Q: The target is U6 snRNA phosphodiesterase from Ogataea: MDLQYSSDSESDTQEPLKPPESFLFKYSETPVFRRKETSTKRTSHIYLHIPLSDEQYALLHSLAQKFWDELSQRCVLNESVTLQETLFDELTETPKSLHISLSYNLTFEDDQKLREFIALLEENLPLRTPLMVGFSGEIRLLPSLDKSKQFVALIVDQETRNKLRSTVELINHHVPGNRDGDNNIRYDPDLLHCTIGEIHQKDLQFSAHLQPVTLAAASVMASQGRRKTPLHQKEARGEKKPTQQAT

The starting minibinder is: DRRLQAVVREENANFAELQAAIIDRYDEMEPEEAAAQFGLEGEGGPDPDYFDPDDPEGGWRPYEEAFRAFLQRLREEFLADLRQFEEDYLAAQ

Predicted complex (target, then binder):
């Protein structure tokens, strides 16, 4: 049936309406993604990802406040210095995920070298996630690298540090500078910790023993720029009890 | 006008794809790349080599505000230019 010719069919040959070419070009990738000469170097940070439940957040918040109370009684604090907790994301109104670093920032010649390193880790990583991480109950101030502030850190217990040692050493072995005797920083498997807050005062030293805590490390992460990606785990040949079904 | 509405809808969709591509590229960039790409460097910006394993996002924090401002400015320019196109079309009838 050819009955859909309409009384307006003579105007059907009009050219499609489109914006000027200058508009189309301006809002395209070409002018927006300027290419200035930049280094080909790539960096990556390897760490354990620790998501928090509301209950775990409440517990850690309580521990952070107890630690602050003890510190405030025992140390001289500069005017207006307070504990800045790193446990809650104000934008999403949810508990933040925490992390345990397994490396400093690692530098590679280019993207291919980074990808080769990631593949090597995925093939050889002796660690399986999810992993229960024990914290000894020691909470300690650790100075930031630039010394401007102190991190309030939960200290990983000895049993868990022993489990993580081979992973940290694997990473350290494959850091380019470490193998060549360069001064790239070896990450210390004896000082594994998880930061829960900051205190903006220099030269403050304090630690306390509160209750031990166990948290789940859900994944081993590698960063590429701002993108964070879980390392792929090979399917186990023996039976490891994976997480229950996801919801 | 149906043709005008269709063009406006299409260009808004194209711009959303462009924004997504910008964000995706920014998420893959090193700090030095992002500063060069979006003009975020040189105004007392952070050391692009700074990294603290206890605050791994700290080196990015100053760039986040500048990048957000860049995205907002681009969006505002787009909407203004699109509105100008609409006005020019309607004036020509």
């Amino acid at each position: 049936m050819d009955l859909q010719y309409s009384s307006d069919s003579e105007s059907d040959t009009q050219e499609p309406l489109k914006p000027p070419e200058s508009f189309l070009f301006k809002y395209s990738e070409t002018p927006v993604f300027r290419r200035k000469e930049t280094s080909t170097k790539r960096t990556s940070h390897i760490y354990l990802h620790i998501p928090l439940s509301d209950e775990q957040y409440a517990l850690l918040h309580s521990l952070a406040q107890k630690f602050w109370d003890e510190l405030s009684q025992r140390c001289v604090l500069n005017e207006s210095v307070t504990l800045q907790e790193t446990l809650f994301d104000e934008l999403t109104e949810t508990p933040k995920s925490l992390h345990i670093s397994l490396s400093y920032n690692l530098t590679f010649e280019d993207d291919q070298k980074l990808r080769e390193f990631i593949a090597l880790l995925e093939e050889n990583l002796p660690l399986r996630t999810p992993l229960m991480v024990g914290f000894s109950g020691e909470i300690r101030l650790l100075p930031s690298l630039d010394k401007s502030k102190q991190f309030v850190a939960l200290i990983v217990d000895q049993e868990t540090r022993n489990k993580l040692r081979s992973t940290v050493e694997l990473i350290n072995h494959h850091v380019p500078g470490n193998r060549d005797g360069d001064n790239n920083i070896r990450y210390d498997p004896d000082l594994l910790h998880c930061t829960i807050g900051e205190i903006h005062q220099k030269d403050l030293q304090f630690s306390a023993h509160l209750q031990p805590v166990t948290l789940a490390a859900a994944s081993v992460m590698a960063s590429q720029g701002r993108r964070k990606t879980p390392l792929h785990q090979k399917e186990a040949r023996g039976e490891k009890k994976p997480t229950q079904q996801a919801t | 006008d149906r043709r005008l509405q269709a063009v406006v809808r299409e260009e808004n969709a194209n711009f959303a794809e462009l924004q997504a591509a910008i964000i995706d590229r920014y998420d893959e960039m090193e700090p030095e790349e992002a500063a060069a790409q979006f003009g975020l460097e040189g105004e007392g910006g952070p050391d692009p080599d700074y990294f603290d394993p206890d605050d791994p996002e700290g080196g990015w924090r100053p760039y986040e505000e500048a990048f957000r401002a860049f995205l907002q400015r681009l969006r505002e320019e787009f909407l203004a230019d699109l509105r100008q196109f609409e006005e020019d079309y309607l004036a020509a009838q």

A: All structures and effects discussed here are computed, not measured by experiment.

Q: In the binder, F51 rests against target H45, Y104 and N105, L74 grazes target Y27, and E77's backbone hydrogen-bonds to that tyrosine. Should the combination F51->H, L74->R and E77->R be avoided?

A: Yes, predicted binding drops sharply, so the starting design remains the running best. The candidate cannot be placed reliably on the target, leaving no contacts to explain why.

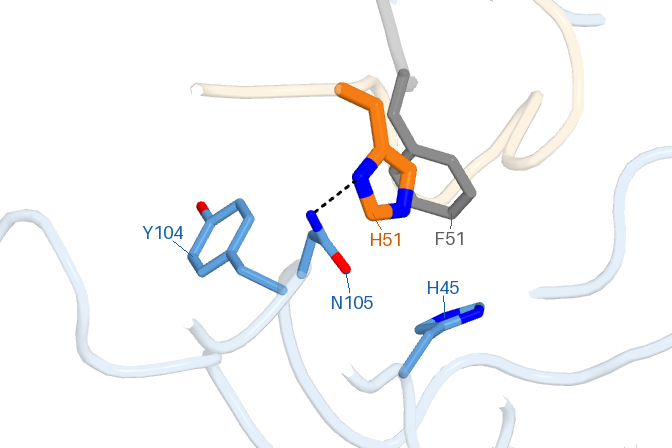
F51->H near target H45, Y104 and N105, with the old side chain gray, the new one orange and target residues blue. Dashes in these pictures mark polar contacts in a single prediction; the text counts only contacts that most of the models share.

Q: Binder L18 and F78 both touch target Y27, and F78 also meets target F23. Do L18->M, F51->W and F78->I weaken the interaction?

A: Yes, the modelled interaction weakens greatly. The binder shifts: W51 keeps its predecessor's partners and M18 adds target T30, but I78 loses target F23 and a backbone hydrogen bond to Y27. Removing that ring may matter, though no substitution is isolated.

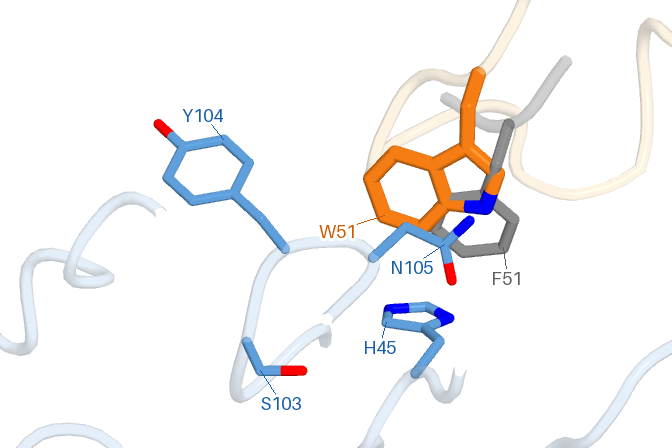
F51->W beside target H45, Y104 and N105.

Q: Binder P53 lies against target Y104 and Y187, its backbone bonding to H99 and S101, while binder E64 pairs with target R226. Do P53->L, E64->I and F78->Y make a better binder?

A: No, a much poorer one is predicted. L53 retains those contacts, but I64 forfeits the salt bridge and Y78 loses target F23. Either loss could contribute, as could giving up proline's rigidity.

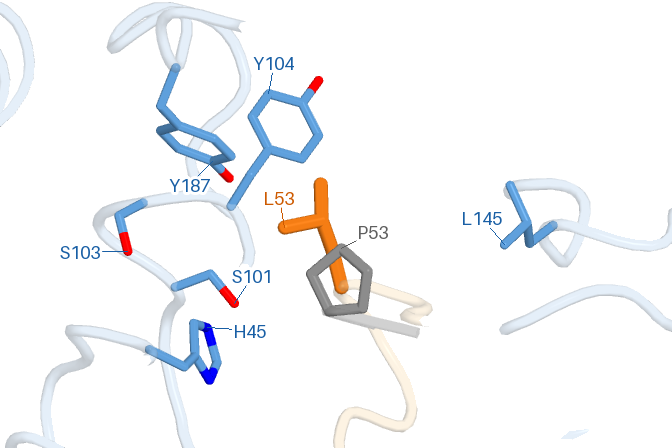
P53->L among target S101, Y104 and Y187.

Q: Binder E30 touches target R42 and hydrogen-bonds to T43, and binder P56 sits against target H45 and H99. Is the candidate with E30->S, P56->S and E64->R a downgrade?

A: Yes, a large predicted downgrade, with no dependable bound arrangement. Repulsion between binder R64 and target R226 is plausible, but remains a guess.

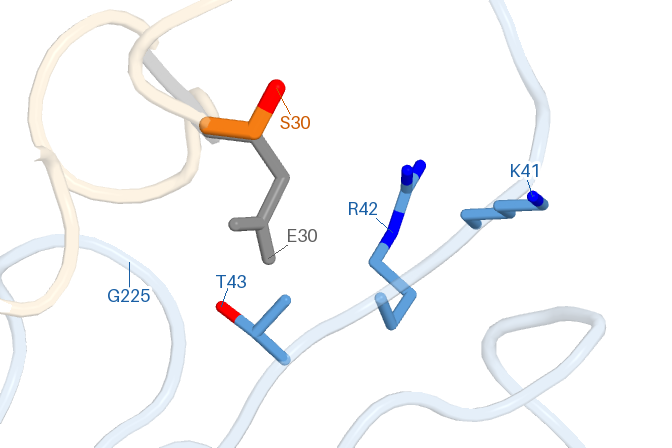
E30->S, laid onto the earlier design's pose, near target R42 and T43.

Q: Binder E28 forms a salt bridge with target R227, binder Q37 contacts target F33 and R34's backbone, and binder F70 brushes target V32. Should E28->A, Q37->W and F70->W be avoided?

A: Yes, together they cut predicted binding severely. The binder moves, A28 loses the bridge, and neither tryptophan finds a lasting partner. The added bulk apparently offers nothing to replace the lost polar bonds.

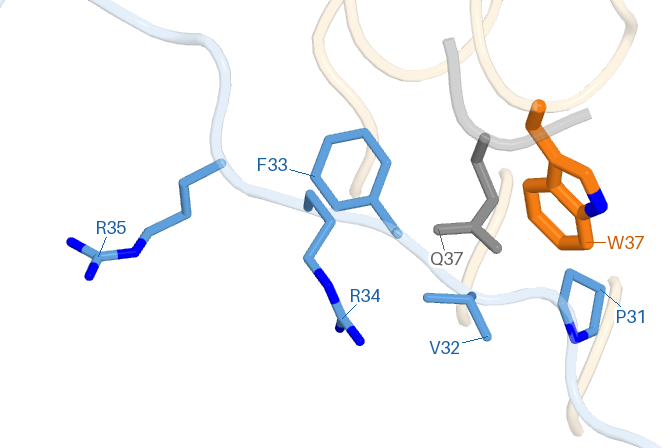
Q37->W beside target V32, F33 and R34.

Q: Unlike Q37, binder A21 and E33 have no stable target contacts. Do A21->Q, E33->P and Q37->R weaken the interaction?

A: Yes, it is predicted to weaken. Q21 and P33 remain unengaged, while R37 trades target F33 and R34 for P31 as the binder shifts. Proline may also disturb the binder's second helix.

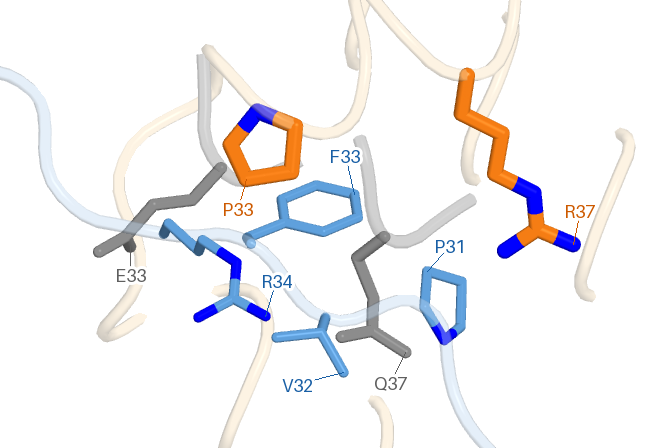
Q37->R and E33->P near target P31, F33 and R34, with the old binder superimposed.

Q: In the binder's first helix, L4 touches target L17, and R25 lies on target F33 near the like-charged R35. Do L4->R, R25->K and E28->K improve on the running best?

A: No, expected binding is far poorer. In a shifted arrangement, K25 touches target T30 and F33, R4 leaves target L17, and K28 scarcely reaches target R227. Reversing the charge facing that arginine probably hurts.

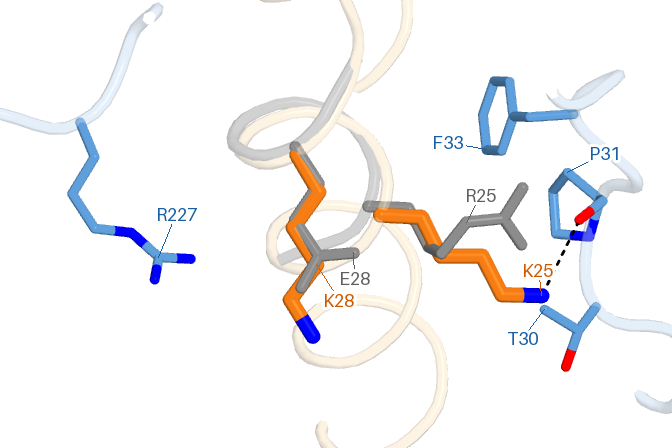
R25->K and E28->K near target T30, F33 and R227, with the old binder superimposed.

Q: Binder E11 touches target P19 and F23, binder L79 has no regular partner, and binder F85 covers target L17 through P20. Are E11->Q, L79->E and F85->W a downgrade?

A: No, a predicted upgrade, and all three enter the running best. Q11 and W85 keep the same partners, and E79 has none, so the contacts don't explain the gain. Tryptophan's broader ring might cover that largely nonpolar stretch better.

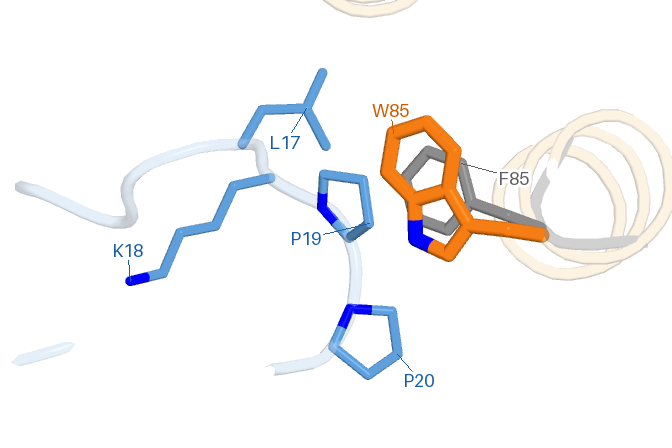
F85->W against target L17, K18, P19 and P20.

Q: Binder M29 skims target G225 and R226, between binder R25 on target F33 and binder E30 on target R42 and T43. Should R25->K, M29->E and E30->P be avoided?

A: Yes, computed binding drops. K25 and E29 make only glancing contacts, and P30 has no steady ones. Proline lacks a polar side chain, so losing the hydrogen bonds to target T43 is a likely contributor.

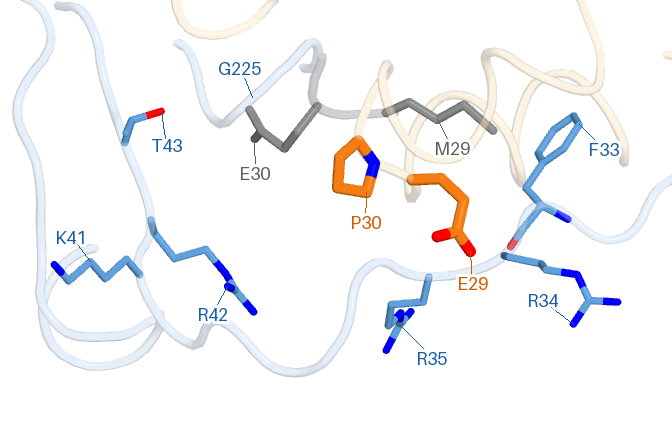
E30->P and M29->E near target R35, R42, T43 and G225.

Q: Binder V7 touches target L17 and P19, binder N14 lacks a consistent partner, and binder E28 pairs with target R227. Do V7->A, N14->R and E28->D weaken the interaction?

A: No, the modelled interaction tightens, making this the running best. A7 keeps only target L17. R14 lies against target L24 and hydrogen-bonds to the backbones of L24 and Y27, while D28 keeps the bridge and adds packing against target R227. Arginine's long reach to backbone carbonyls may help, although the credit cannot be divided.

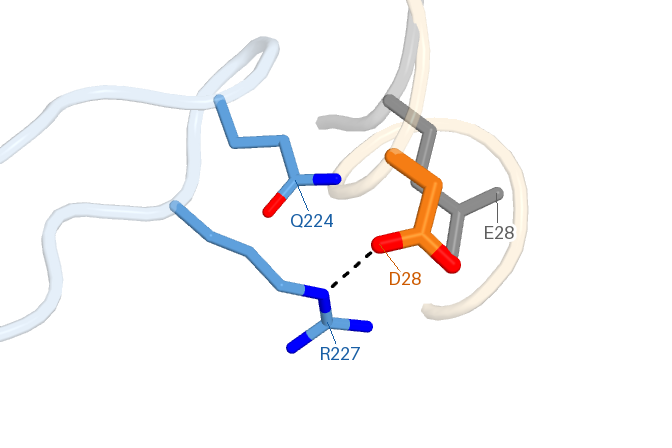
E28->D beside target Q224 and R227.

Q: Binder A6 has no steady contact, binder D24 pairs with target R227, and binder Q37 now bonds backbone to backbone with target R34. Do A6->R, D24->E and Q37->F make a better binder?

A: No, the two are predicted to be on par, so the running best stands. R6 stays free, E24 swaps the bridge for a backbone hydrogen bond, and F37 only grazes target V32. The original contacts seem dispensable here.

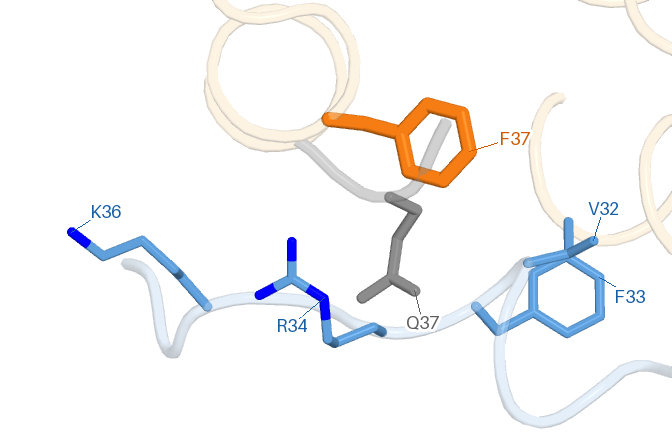
Q37->F near target V32, F33 and R34.

Q: Binder E33 now touches target T38 and pairs with R42, while binder F51 and W85 hold their earlier contacts. Are E33->D, F51->Y and W85->F a downgrade?

A: No, essentially a lateral move in the predictions, and it isn't kept. D33 loses the bridge, Y51 retains only target N105, and F85 covers the same stretch. That cautions against crediting W85 alone for the earlier gain.

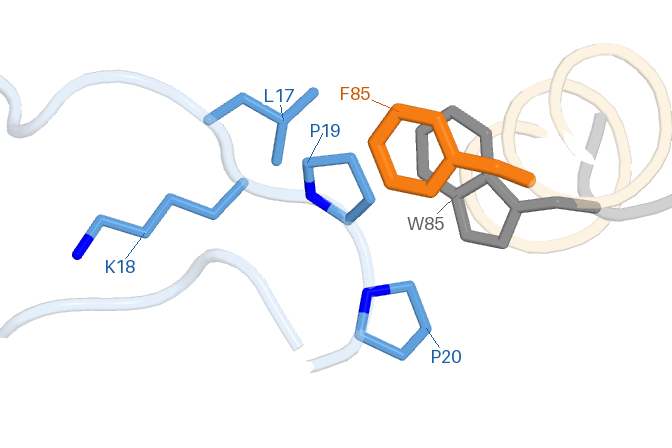
W85->F against target L17, K18, P19 and P20.

Q: In the third helix, binder D81 touches target F23, pairs with K26 and hydrogen-bonds to Y27. Binder Y89 rests on target L17. Should E33->I, D81->Q and Y89->W be avoided?

A: Yes, expected binding falls steeply. I33 moves to target R35 and W89 keeps target L17, but Q81 retains only target F23. Binder R14 also loses its hydrogen bonds. Removing the charge at position 81 may unsettle this polar network.

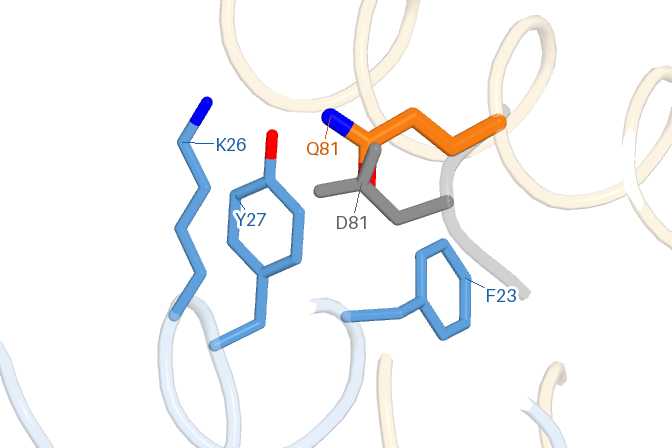
D81->Q beside target F23, K26 and Y27.

Q: Binder E77 and D81 both bond to target Y27, and binder F51 still meets target H45, Y104 and N105. Do F51->L, E77->N and D81->L weaken the interaction?

A: Yes, greatly, according to the prediction. L51 keeps only target N105, and N77 hardly meets target Y27. L81 touches target F23 and K26 without polar bonds, again suggesting that packing cannot replace the aspartate.

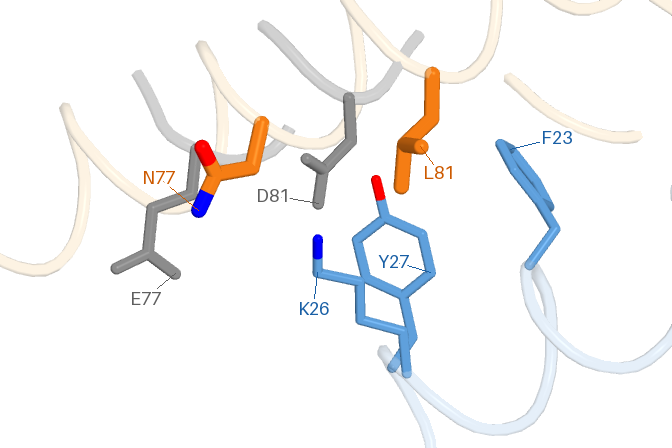
D81->L and E77->N near target F23, K26 and Y27.

Q: Binder I22 nestles against target V32 and F33, while binder E41 and E64 pair with target K36 and R226, respectively. Do I22->R, E41->K and E64->F make a better binder?

A: No, it is modelled as far poorer. The binder shifts and both bridges vanish. R22 bonds to target Y27's backbone, K41 is unengaged, and F64 meets target L91. The new residues probably suit neither the hydrophobic patch nor the positive charges.

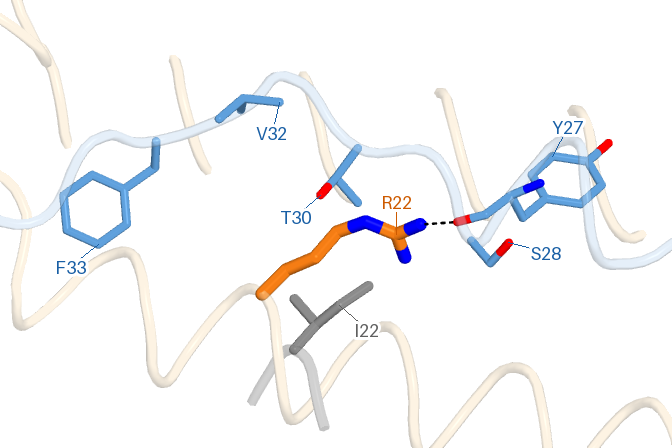
I22->R near target Y27, V32 and F33.

Q: Binder D27 holds target R226 through a backbone hydrogen bond and a salt bridge, and touches R227. Binder I22 and Y89 still supply nonpolar contacts. Are I22->G, D27->S and Y89->H a downgrade?

A: Yes, a major computed downgrade. G22 and H89 disengage, and S27 keeps only the packing on target R227. Lost hydrophobic cover and charge pairing probably contribute, and glycine may loosen the helix.

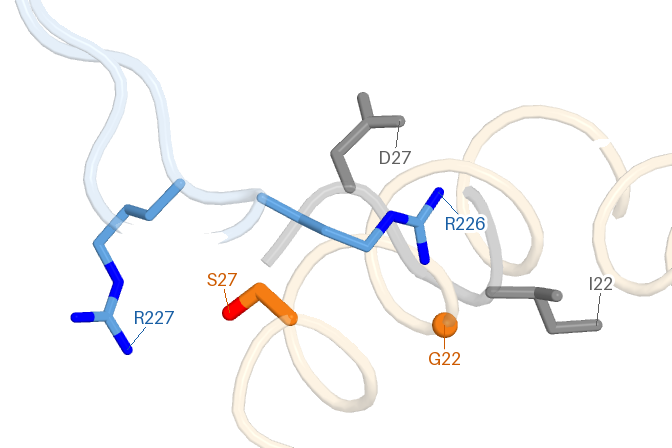
D27->S and I22->G with target R226 and R227, the old binder superimposed.

Q: Binder E57 pairs with target K228, and binder E30 and E33 both engage target R42. Should E30->K, E33->S and E57->H be avoided?

A: Yes, predicted binding drops. H57 still touches and hydrogen-bonds to target K228, but K30 and S33 merely skim the surface. Removing acids probably makes the binder a poorer match for these basic residues.

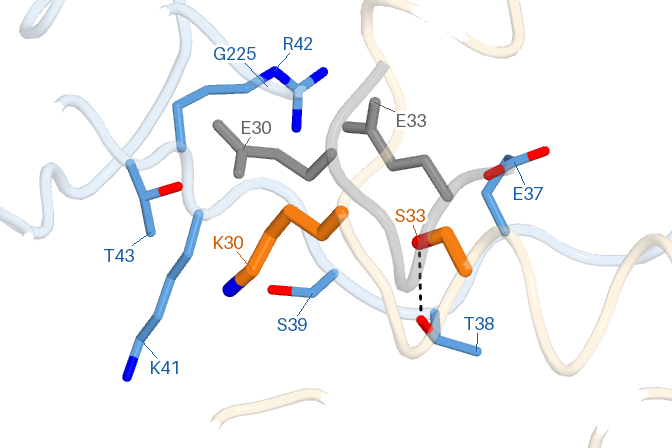
E30->K and E33->S near target T38, K41, R42 and T43.

Q: Which design comes out best overall?

A: The predictions favor the one carrying V7->A, E11->Q, N14->R, E28->D, L79->E and F85->W: DRRLQAAVREQNARFAELQAAIIDRYDDMEPEEAAAQFGLEGEGGPDPDYFDPDDPEGGWRPYEEAFRAFLQRLREEFEADLRQWEEDYLAAQ

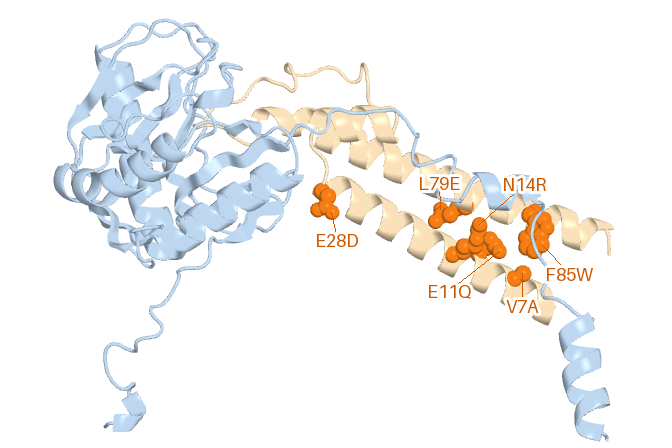
The final complex, with the target pale blue, the binder pale orange and side chains that differ from the start as orange spheres.

Q: What does this target want from a binder?

A: The predictions favor nonpolar cover along the target's N-terminal stretch, secured by polar bonds. Binder L4, W85 and Y89 cover target L17, binder F78 meets target F23 and Y27, and binder I22 sits on target V32 and F33. Either tryptophan or phenylalanine appears workable at position 85. Nearby, the favored design has an arginine at 14 reaching the target backbone and an aspartate at 81 engaging target K26 and Y27.

They also favor acids facing the target's basic regions: binder D27 and E64 at target R226, binder D28 at target R227, and binder E30 at target R42 and T43. The binder loop from F51 to E57 stays unchanged in the best design, with its phenylalanine and prolines against target H45, H99 and Y104, and its D54 hydrogen-bonded to target H193 and T195.

The changes to avoid are removing or reversing those negative charges, putting arginine or glycine at binder position 22, and giving up F78's contact with target F23. Because the substitutions come in groups, each of these preferences is an inference from the predictions.